Engineer: The target is an AsnC family transcriptional regulator from Bacteroidota.

Target sequence: MAVLDSIDRKIMRLLQEDAKLNVKEIAIRLNLTKTPIYERIKRLEREGIIDKYVAIVNRKKLAPSILVFISGKLEVSKFEQTEEFYAGIMDLPEVLDCYLMSGEYDFLLKVMVKDLDDYHEFYSKKLSQVPRVSYVSSSFVLNEAKRSTVLPG

Starting binder sequence: DEEKRRKLEEFERFVEELARFFEERAHKFENFEPNVIFSEGNAGLSPEEREALRRRADARLREAKRRGQQ

The predicted pose of the binder on its target:
């Protein structure tokens, strides 16, 4: 279990909000010198607390696309059989997120496709080949009001 | 007000497009249930207005699925 102090948490929040901030800029905002900031960032990276850096793309400024949440049920008699499902999902670039769920449905997928014809191709030719899927309910998103990667706290 | 009208028109067009899509292809969607999610950004609608629109959209989709499966 990682031990984080308040300075570590502030650094992580700043980097989660803007990863292009350099050590100097972070040091200025936190009213600290650069060396302890650099050392903390390197430790956070080395310990895997900072997992990776990625760009967040604003899809509203790109060609239109459809965001779909697909809830479904799995046809499994043993927990190990869910690994067949995961393996089928991992290589599908349309699938942005995959969660195992409690409650009525067994899984939730976040899927992005170009349009409804692409959704049909994805459903009929890709999702249909994923093992163990017995039922799906697709919820088509009309608007994405908020998307944050910044952890609370 | 004009932004609200524009977003409502976009919503209605998308729902009808989705309904037609499933009506034409319902026989290919065994064990499938389409529906619509409203986000909080829908044109400043009250919670009641959003729920009414959601119910209307879902009813249209269920009708499309029934028609397409017959």
């Amino acid at each position: 279990m990682a031990v984080l102090d308040s300075i570590d948490r502030k650094i992580m929040r700043l980097l989660q909000e803007d990863a292009k901030l350099n050590v100097k800029e972070i040091a200025i905002r936190l009213n600290l010198t650069k060396t302890p900031i650099y050392e903390r960032i390197k430790r956070l990276e080395r310990e895997g607390i900072i997992d990776k850096y990625v760009a967040i793309v604003n899809r509203k400024k790109l060609a239109p696309s459809i965001l779909v949440f697909i809830s479904g049920k799995l046809e499994v008699s043993k927990f190990e059989q869910t690994e067949e499902f995961y393996a089928g999902i991992m290589d599908l670039p349309e699938v942005l997120d995959c969660y195992l769920m409690s409650g009525e449905y067994d899984f939730l997928l976040k899927v992005m496709v170009k349009d409804l014809d692409d959704y049909h191709e994805f459903y009929s030719k890709k999702l249909s080949q994923v093992p163990r899927v017995s039922y799906v309910s697709s919820s088509f998103v009309l608007n994405e009001a908020k998307r944050s990667t910044v952890l609370p706290g | 007000d004009e932004e609200k009208r524009r977003k409502l028109e976009e919503f209605e067009r998308f729902v009808e497009e989705l309904a037609r899509f499933f009506e034409e292809r319902a026989h290919k969607f065994e064990n499938f249930e389409p529906n619509v999610i409203f986000s909080e950004g829908n044109a400043g609608l009250s919670p009641e207005e959003r729920e009414a629109l959601r119910r209307r959209a879902d009813a249209r989709l269920r009708e499309a699925k029934r028609r397409g499966q017959q």

Analyst: Every structure and effect on binding described here comes from computation rather than experiment.

Engineer: The starting binder has no reliable pose, so its contacts are unknown. How does changing K to D at position 28 in its first helix, plus L to F at position 53 in its second, look for binding?

Analyst: Very promising: predicted binding improves greatly, making this the best design so far. D28 rests against and hydrogen-bonds to target H120, while F53 meets target L142. Both pairings make chemical sense, but their contributions can't be separated.

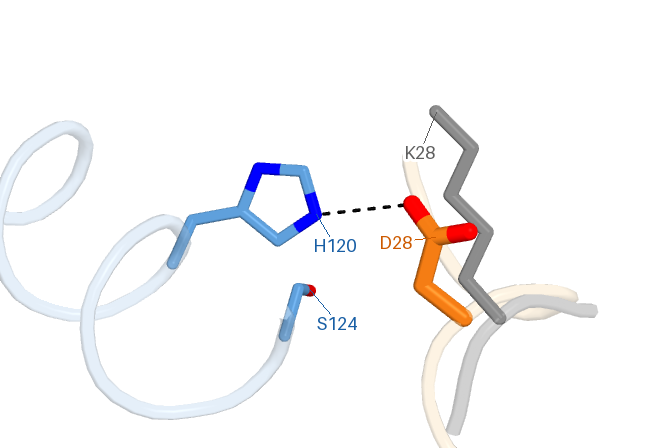
K to D at position 28 with target H120 and S124, showing the old side chain in gray, the new in orange and target residues in blue. These views use one predicted model apiece and draw its polar contacts as dashes; the text follows the consensus of the predictions, so the two can differ.

Engineer: In the binder's first helix, L18 lies against target L116 and F140. What happens to binding if we go with L to F at position 18?

Analyst: It is predicted to get much weaker, so L18 stays. The binder can no longer be placed reliably, perhaps because the rigid ring is too bulky for this hydrophobic patch.

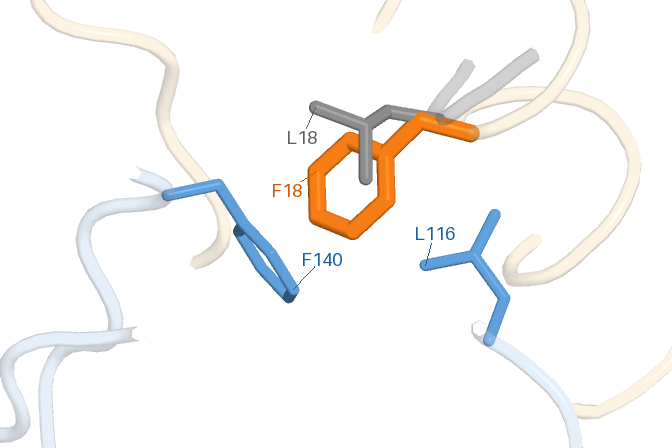
L to F at position 18, with target L116 and F140.

Engineer: Binder loop residue N42 only grazes target N143. What is the net effect of N to F at position 42?

Analyst: A net loss in predicted binding, so this variant is set aside. The ring also just grazes N143. Binder F14 loses target F140, and binder S39 trades its backbone-to-backbone hydrogen bond with N143 for another kind. The ring may disturb its neighbors while gaining little.

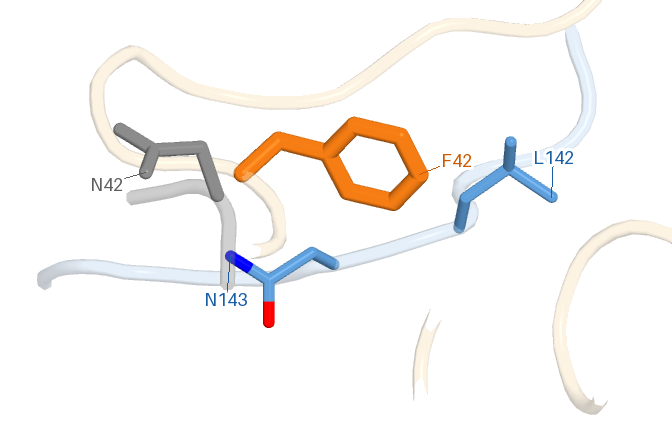
N to F at position 42, with target L142 and N143.

Engineer: On the binder's strand, I37 touches target S139 and V141 and pairs its backbone with target F140 and L142. How does I to Q at position 37 look?

Analyst: Poor; modelled binding deteriorates, and I37 stays. Glutamine keeps those contacts and reaches target F69, but its polar amide probably suits this largely hydrophobic surface less than a branched, strand-favoring isoleucine.

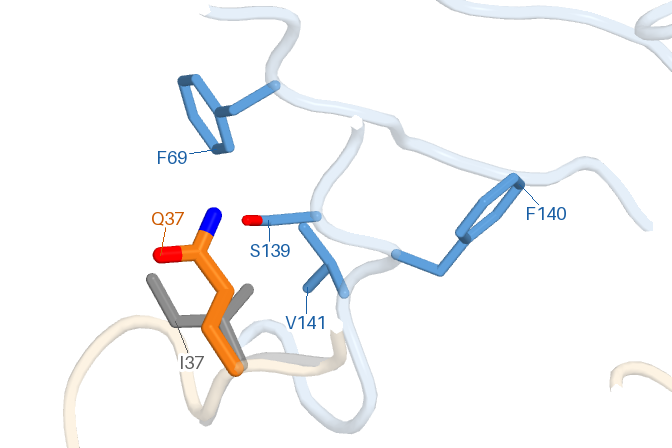
I to Q at position 37, with target F69, S139, F140 and V141.

Engineer: Just past the strand, binder F38 leans on target L142. What happens with F to V at position 38?

Analyst: Predicted binding improves, and V38 carries forward. Valine still touches L142, though binder F14 loses target F140 and binder S39 loses its backbone pairing with target N143. The contacts don't explain the gain; a smaller residue may simply fit more easily.

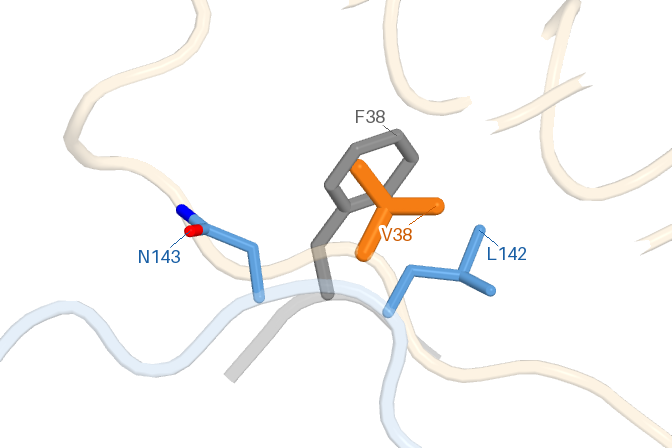
F to V at position 38, with target L142 and N143.

Engineer: Binder N42 now skims target N143, E144 and A145. What is the net effect of N to F at position 42 on this background?

Analyst: A net gain in computed binding, so F42 is kept. The ring settles against target L142 and N143. The backbones of binder S39 and E40 gain hydrogen bonds to N143, while S39's bond to the N143 backbone and binder F11's contact with N143 disappear. This mutation was unfavorable alongside F38, so V38 plausibly makes room for the ring.

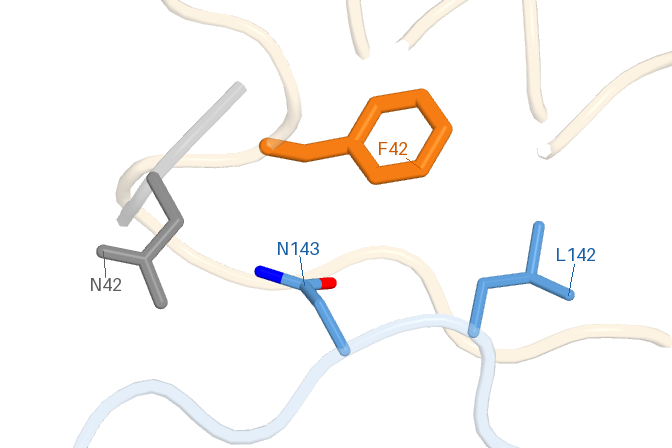
N to F at position 42, with target L142 and N143 and the old binder laid onto the new pose.

Engineer: On the binder's strand, F32 contacts target Y123, V136 and S138. Binder E33 hydrogen-bonds to target Y135 and pairs its backbone with V136 and S138. How does F to P at position 32 with E to S at position 33 look?

Analyst: Very poor; predicted binding deteriorates sharply, and neither is kept. No dependable pose emerges. Proline removes the aromatic ring and may distort the strand, though serine could share the responsibility.

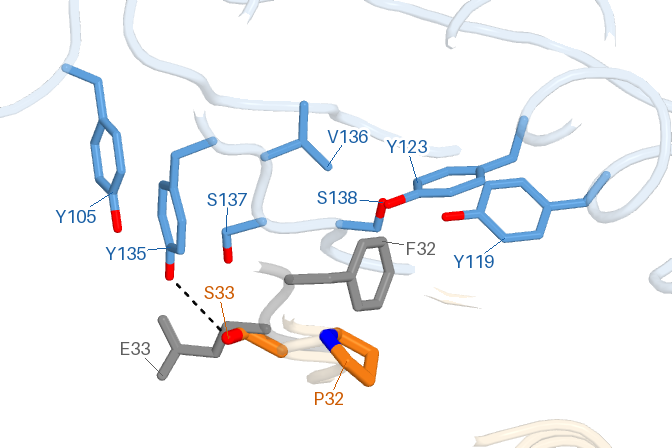
F to P at position 32 and E to S at position 33, with target Y105, Y119, Y123, Y135, V136, S137 and S138.

Engineer: Binder loop residue E40 hydrogen-bonds to target N143 through its backbone. What happens if we go with E to W at position 40?

Analyst: Binding is expected to weaken, so E40 stays. The backbone bond survives, and binder S39 adds hydrogen bonds to N143. Tryptophan itself finds no new partner, which may leave a large hydrophobic group exposed.

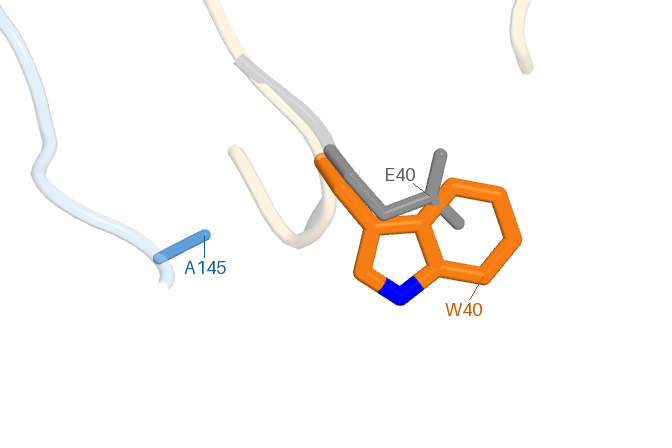
E to W at position 40, with target A145.

Engineer: Binder V15, in the first helix, brushes target L142, and binder V36, on the strand, sits against it. What is the net effect of V to W at position 15 with V to Y at position 36?

Analyst: A large net loss in predicted binding, so both valines remain. There is no trustworthy pose to inspect. Either aromatic residue, or both, might overcrowd the space around L142.

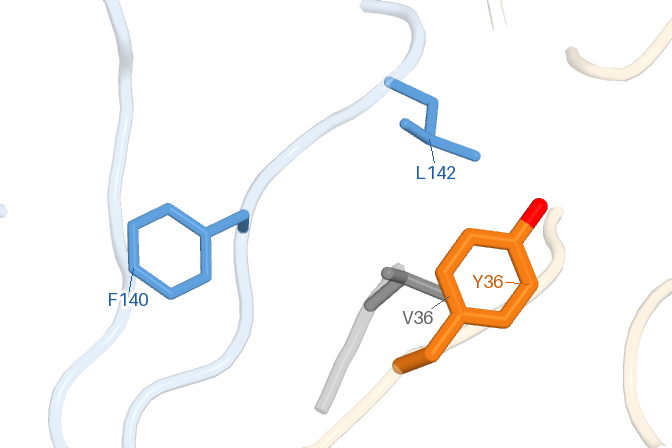
V to Y at position 36, with target F140 and L142.

Engineer: F11, in the binder's first helix, also contacts target L142. How does F to A at position 11 look?

Analyst: Promising: modelled binding improves, and this becomes the best design so far. Alanine hardly reaches L142, so added contact isn't the reason. With several binder residues already around that leucine, removing a ring may ease crowding.

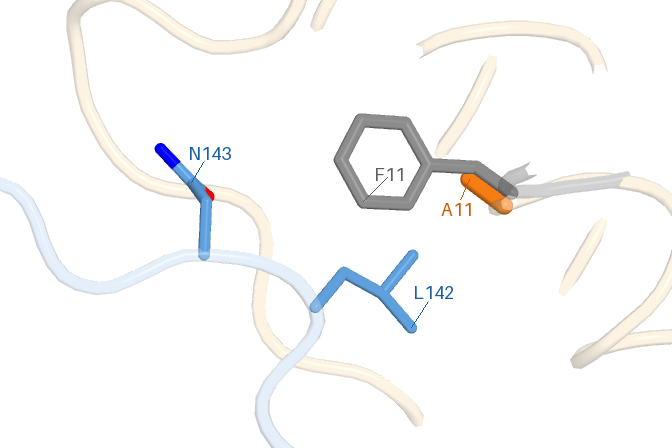
F to A at position 11, with target L142 and N143.

Engineer: The backbone of binder loop residue S39 hydrogen-bonds to target N143. What happens with S to T at position 39?

Analyst: Nothing really; predicted binding is roughly unchanged, and S39 stays. Threonine keeps that bond and adds another to N143, but binder E40 loses its own, so the changes may cancel.

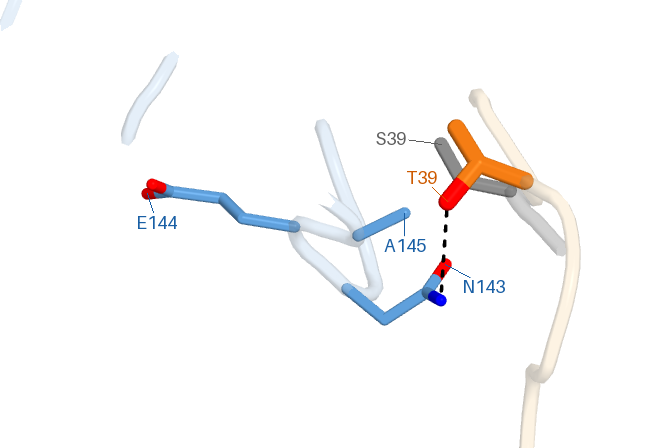
S to T at position 39, with target N143, E144 and A145.

Engineer: Binder F29, in the loop before the strand, nestles against target Y119, H120 and Y123. What is the net effect of F to M at position 29?

Analyst: A large net loss in computed binding, so F29 stays. Methionine keeps both tyrosines but loses H120. Binder E33 and E40 lose hydrogen bonds to target Y135 and N143, respectively. Binder E30 and S39 gain bonds to target Y123 and N143, and binder F32 reaches target Y119, without making up the difference. This aromatic cluster probably prefers a flat ring to a flexible chain.

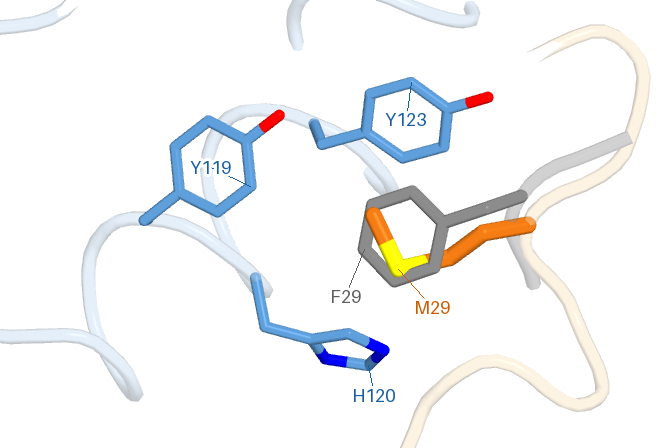
F to M at position 29, with target Y119, H120 and Y123.

Engineer: Binder F32 touches target Y123, V136 and S138 from the strand, and binder F42 touches target L142 and N143 from the loop. How does F to R at position 32 with F to P at position 42 look?

Analyst: Very poor; predicted binding falls steeply, and both phenylalanines remain. The binder's placement becomes uncertain. Arginine may bury a charge and proline may bend the loop, but neither effect is isolated.

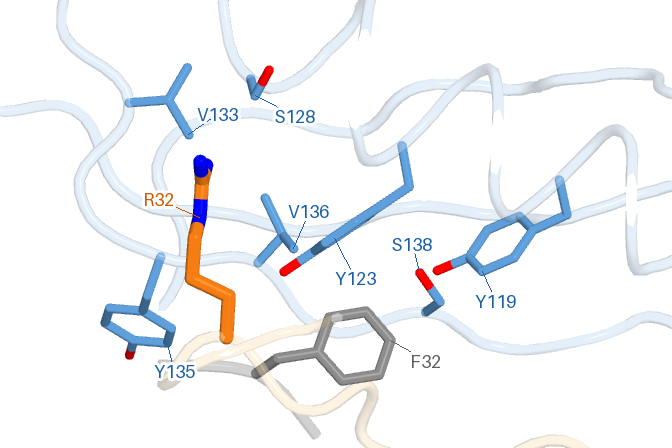
F to R at position 32, with target Y119, Y123, S128, V133, Y135, V136 and S138.

Engineer: The binder's helical A11 scarcely reaches target L142, while its strand residue E33 bonds to target Y135 and the backbones of V136 and S138. What happens with A to M at position 11 and E to R at position 33?

Analyst: Modelled binding gets weaker, so neither carries forward. M11 contacts L142. R33 keeps the backbone pairing and adds contact and a backbone hydrogen bond with target S137, but loses the Y135 bond. Binder N35 gains hydrogen bonds to target S138 and S139. The lost Y135 bond or renewed crowding at L142 could outweigh these additions.

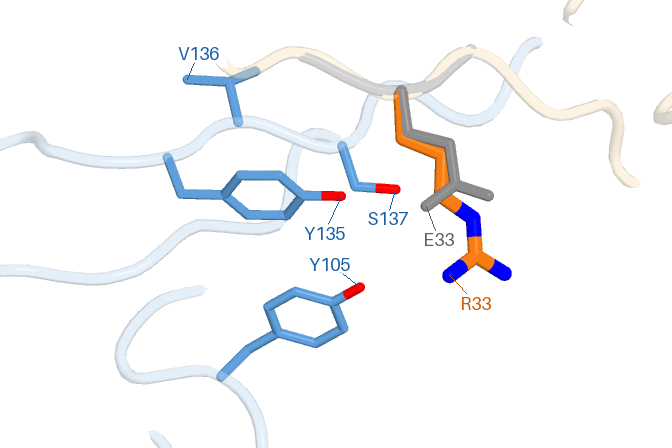
E to R at position 33, with target Y105, Y135, V136 and S137.

Engineer: Binder E17, in the first helix, lies against target L116, and binder F42 against target L142 and N143. What is the net effect of E to R at position 17 with F to S at position 42?

Analyst: A net loss in predicted binding; both are dropped. R17 only skims L116, and S42 replaces the ring's packing with a hydrogen bond to N143. Binder S39 gains a bond to the N143 backbone, while binder E40 loses its bond to that residue. Reduced packing at either site may be responsible.

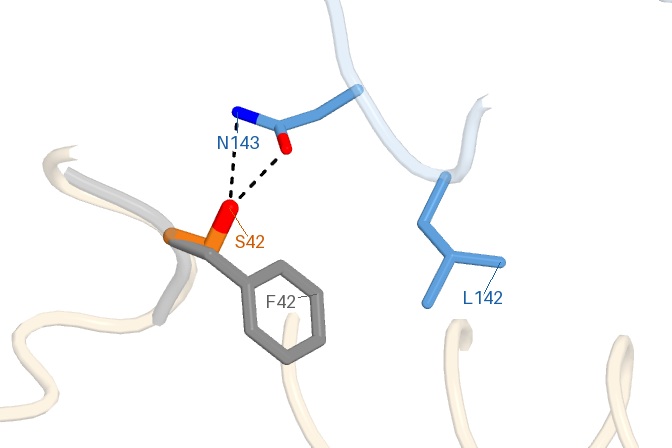
F to S at position 42, with target L142 and N143.

Engineer: With binder F42 still against target L142 and N143, how does F to L at position 42 look?

Analyst: Unremarkable, with predicted binding about the same, so F42 stays. Leucine contacts only N143, while binder S39 gains contact with N143 and a hydrogen bond to its backbone. A sizeable hydrophobic residue seems sufficient here, even without reaching L142.

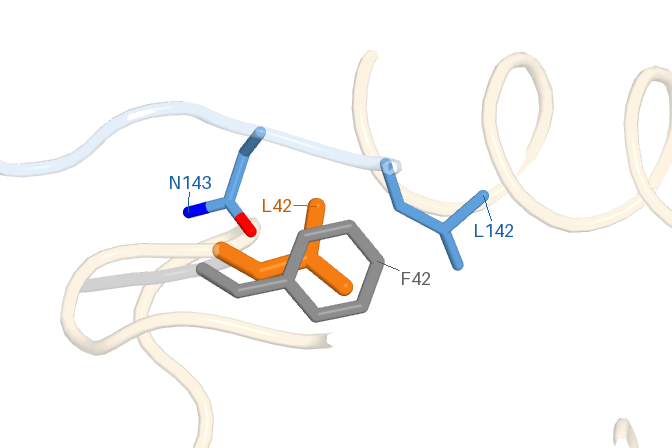
F to L at position 42, with target L142 and N143.

Engineer: Which design ranks best overall?

Analyst: The one combining F to A at position 11, K to D at position 28, F to V at position 38, N to F at position 42 and L to F at position 53. Its predicted binding is far better than the start's, and its interface is modelled with confidence.

Final sequence: DEEKRRKLEEAERFVEELARFFEERAHDFENFEPNVIVSEGFAGLSPEEREAFRRRADARLREAKRRGQQ

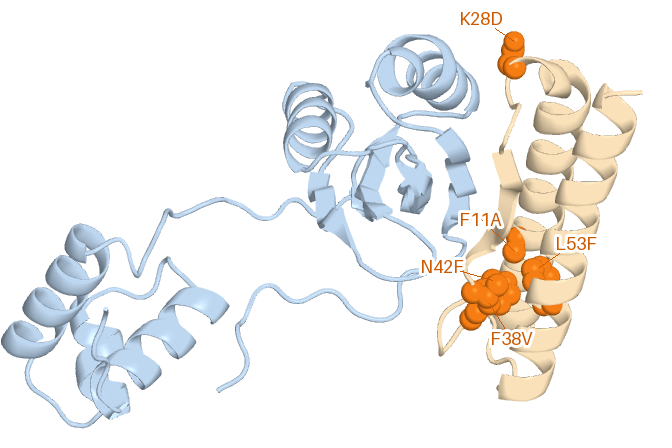
The final complex, with the target in pale blue, the binder in pale orange and side chains that differ from the start as orange spheres.

Engineer: What does this target want from a binder?

Analyst: The predictions favor backbone pairing along the target's strand from V136 to L142, supplied by binder N31, E33, N35 and I37. At position 37, hydrophobic isoleucine is preferred to glutamine.

They also favor well-fitted hydrophobic side chains against the target's helix and the neighboring strand. Binder position 29 does better with an aromatic ring against target Y119, H120 and Y123, and position 18 with leucine against target L116 and F140. Binder F21, F22 and F32 extend this surface. Polar contacts accompany it, though none is tested alone: binder R25 forms a salt bridge with target D117, binder D28 bonds to target H120, and binder E33 to target Y135.

Around target L142, the predictions favor mixed sizes in the binder: small A11, compact V36 and V38, and the rings of F14 and F53. With V38 present, either phenylalanine or leucine suits position 42, beside the loop's backbone bonds to target N143.

They argue against extra bulk at binder positions 11, 18 and 38, and against tryptophan at 40. Proline or arginine at 32 and large aromatics at 15 and 36 also look risky, although that evidence comes from paired mutations. Extra hydrogen bonds do not reliably improve predicted binding, so avoid trading a well-fitted hydrophobic side chain for them.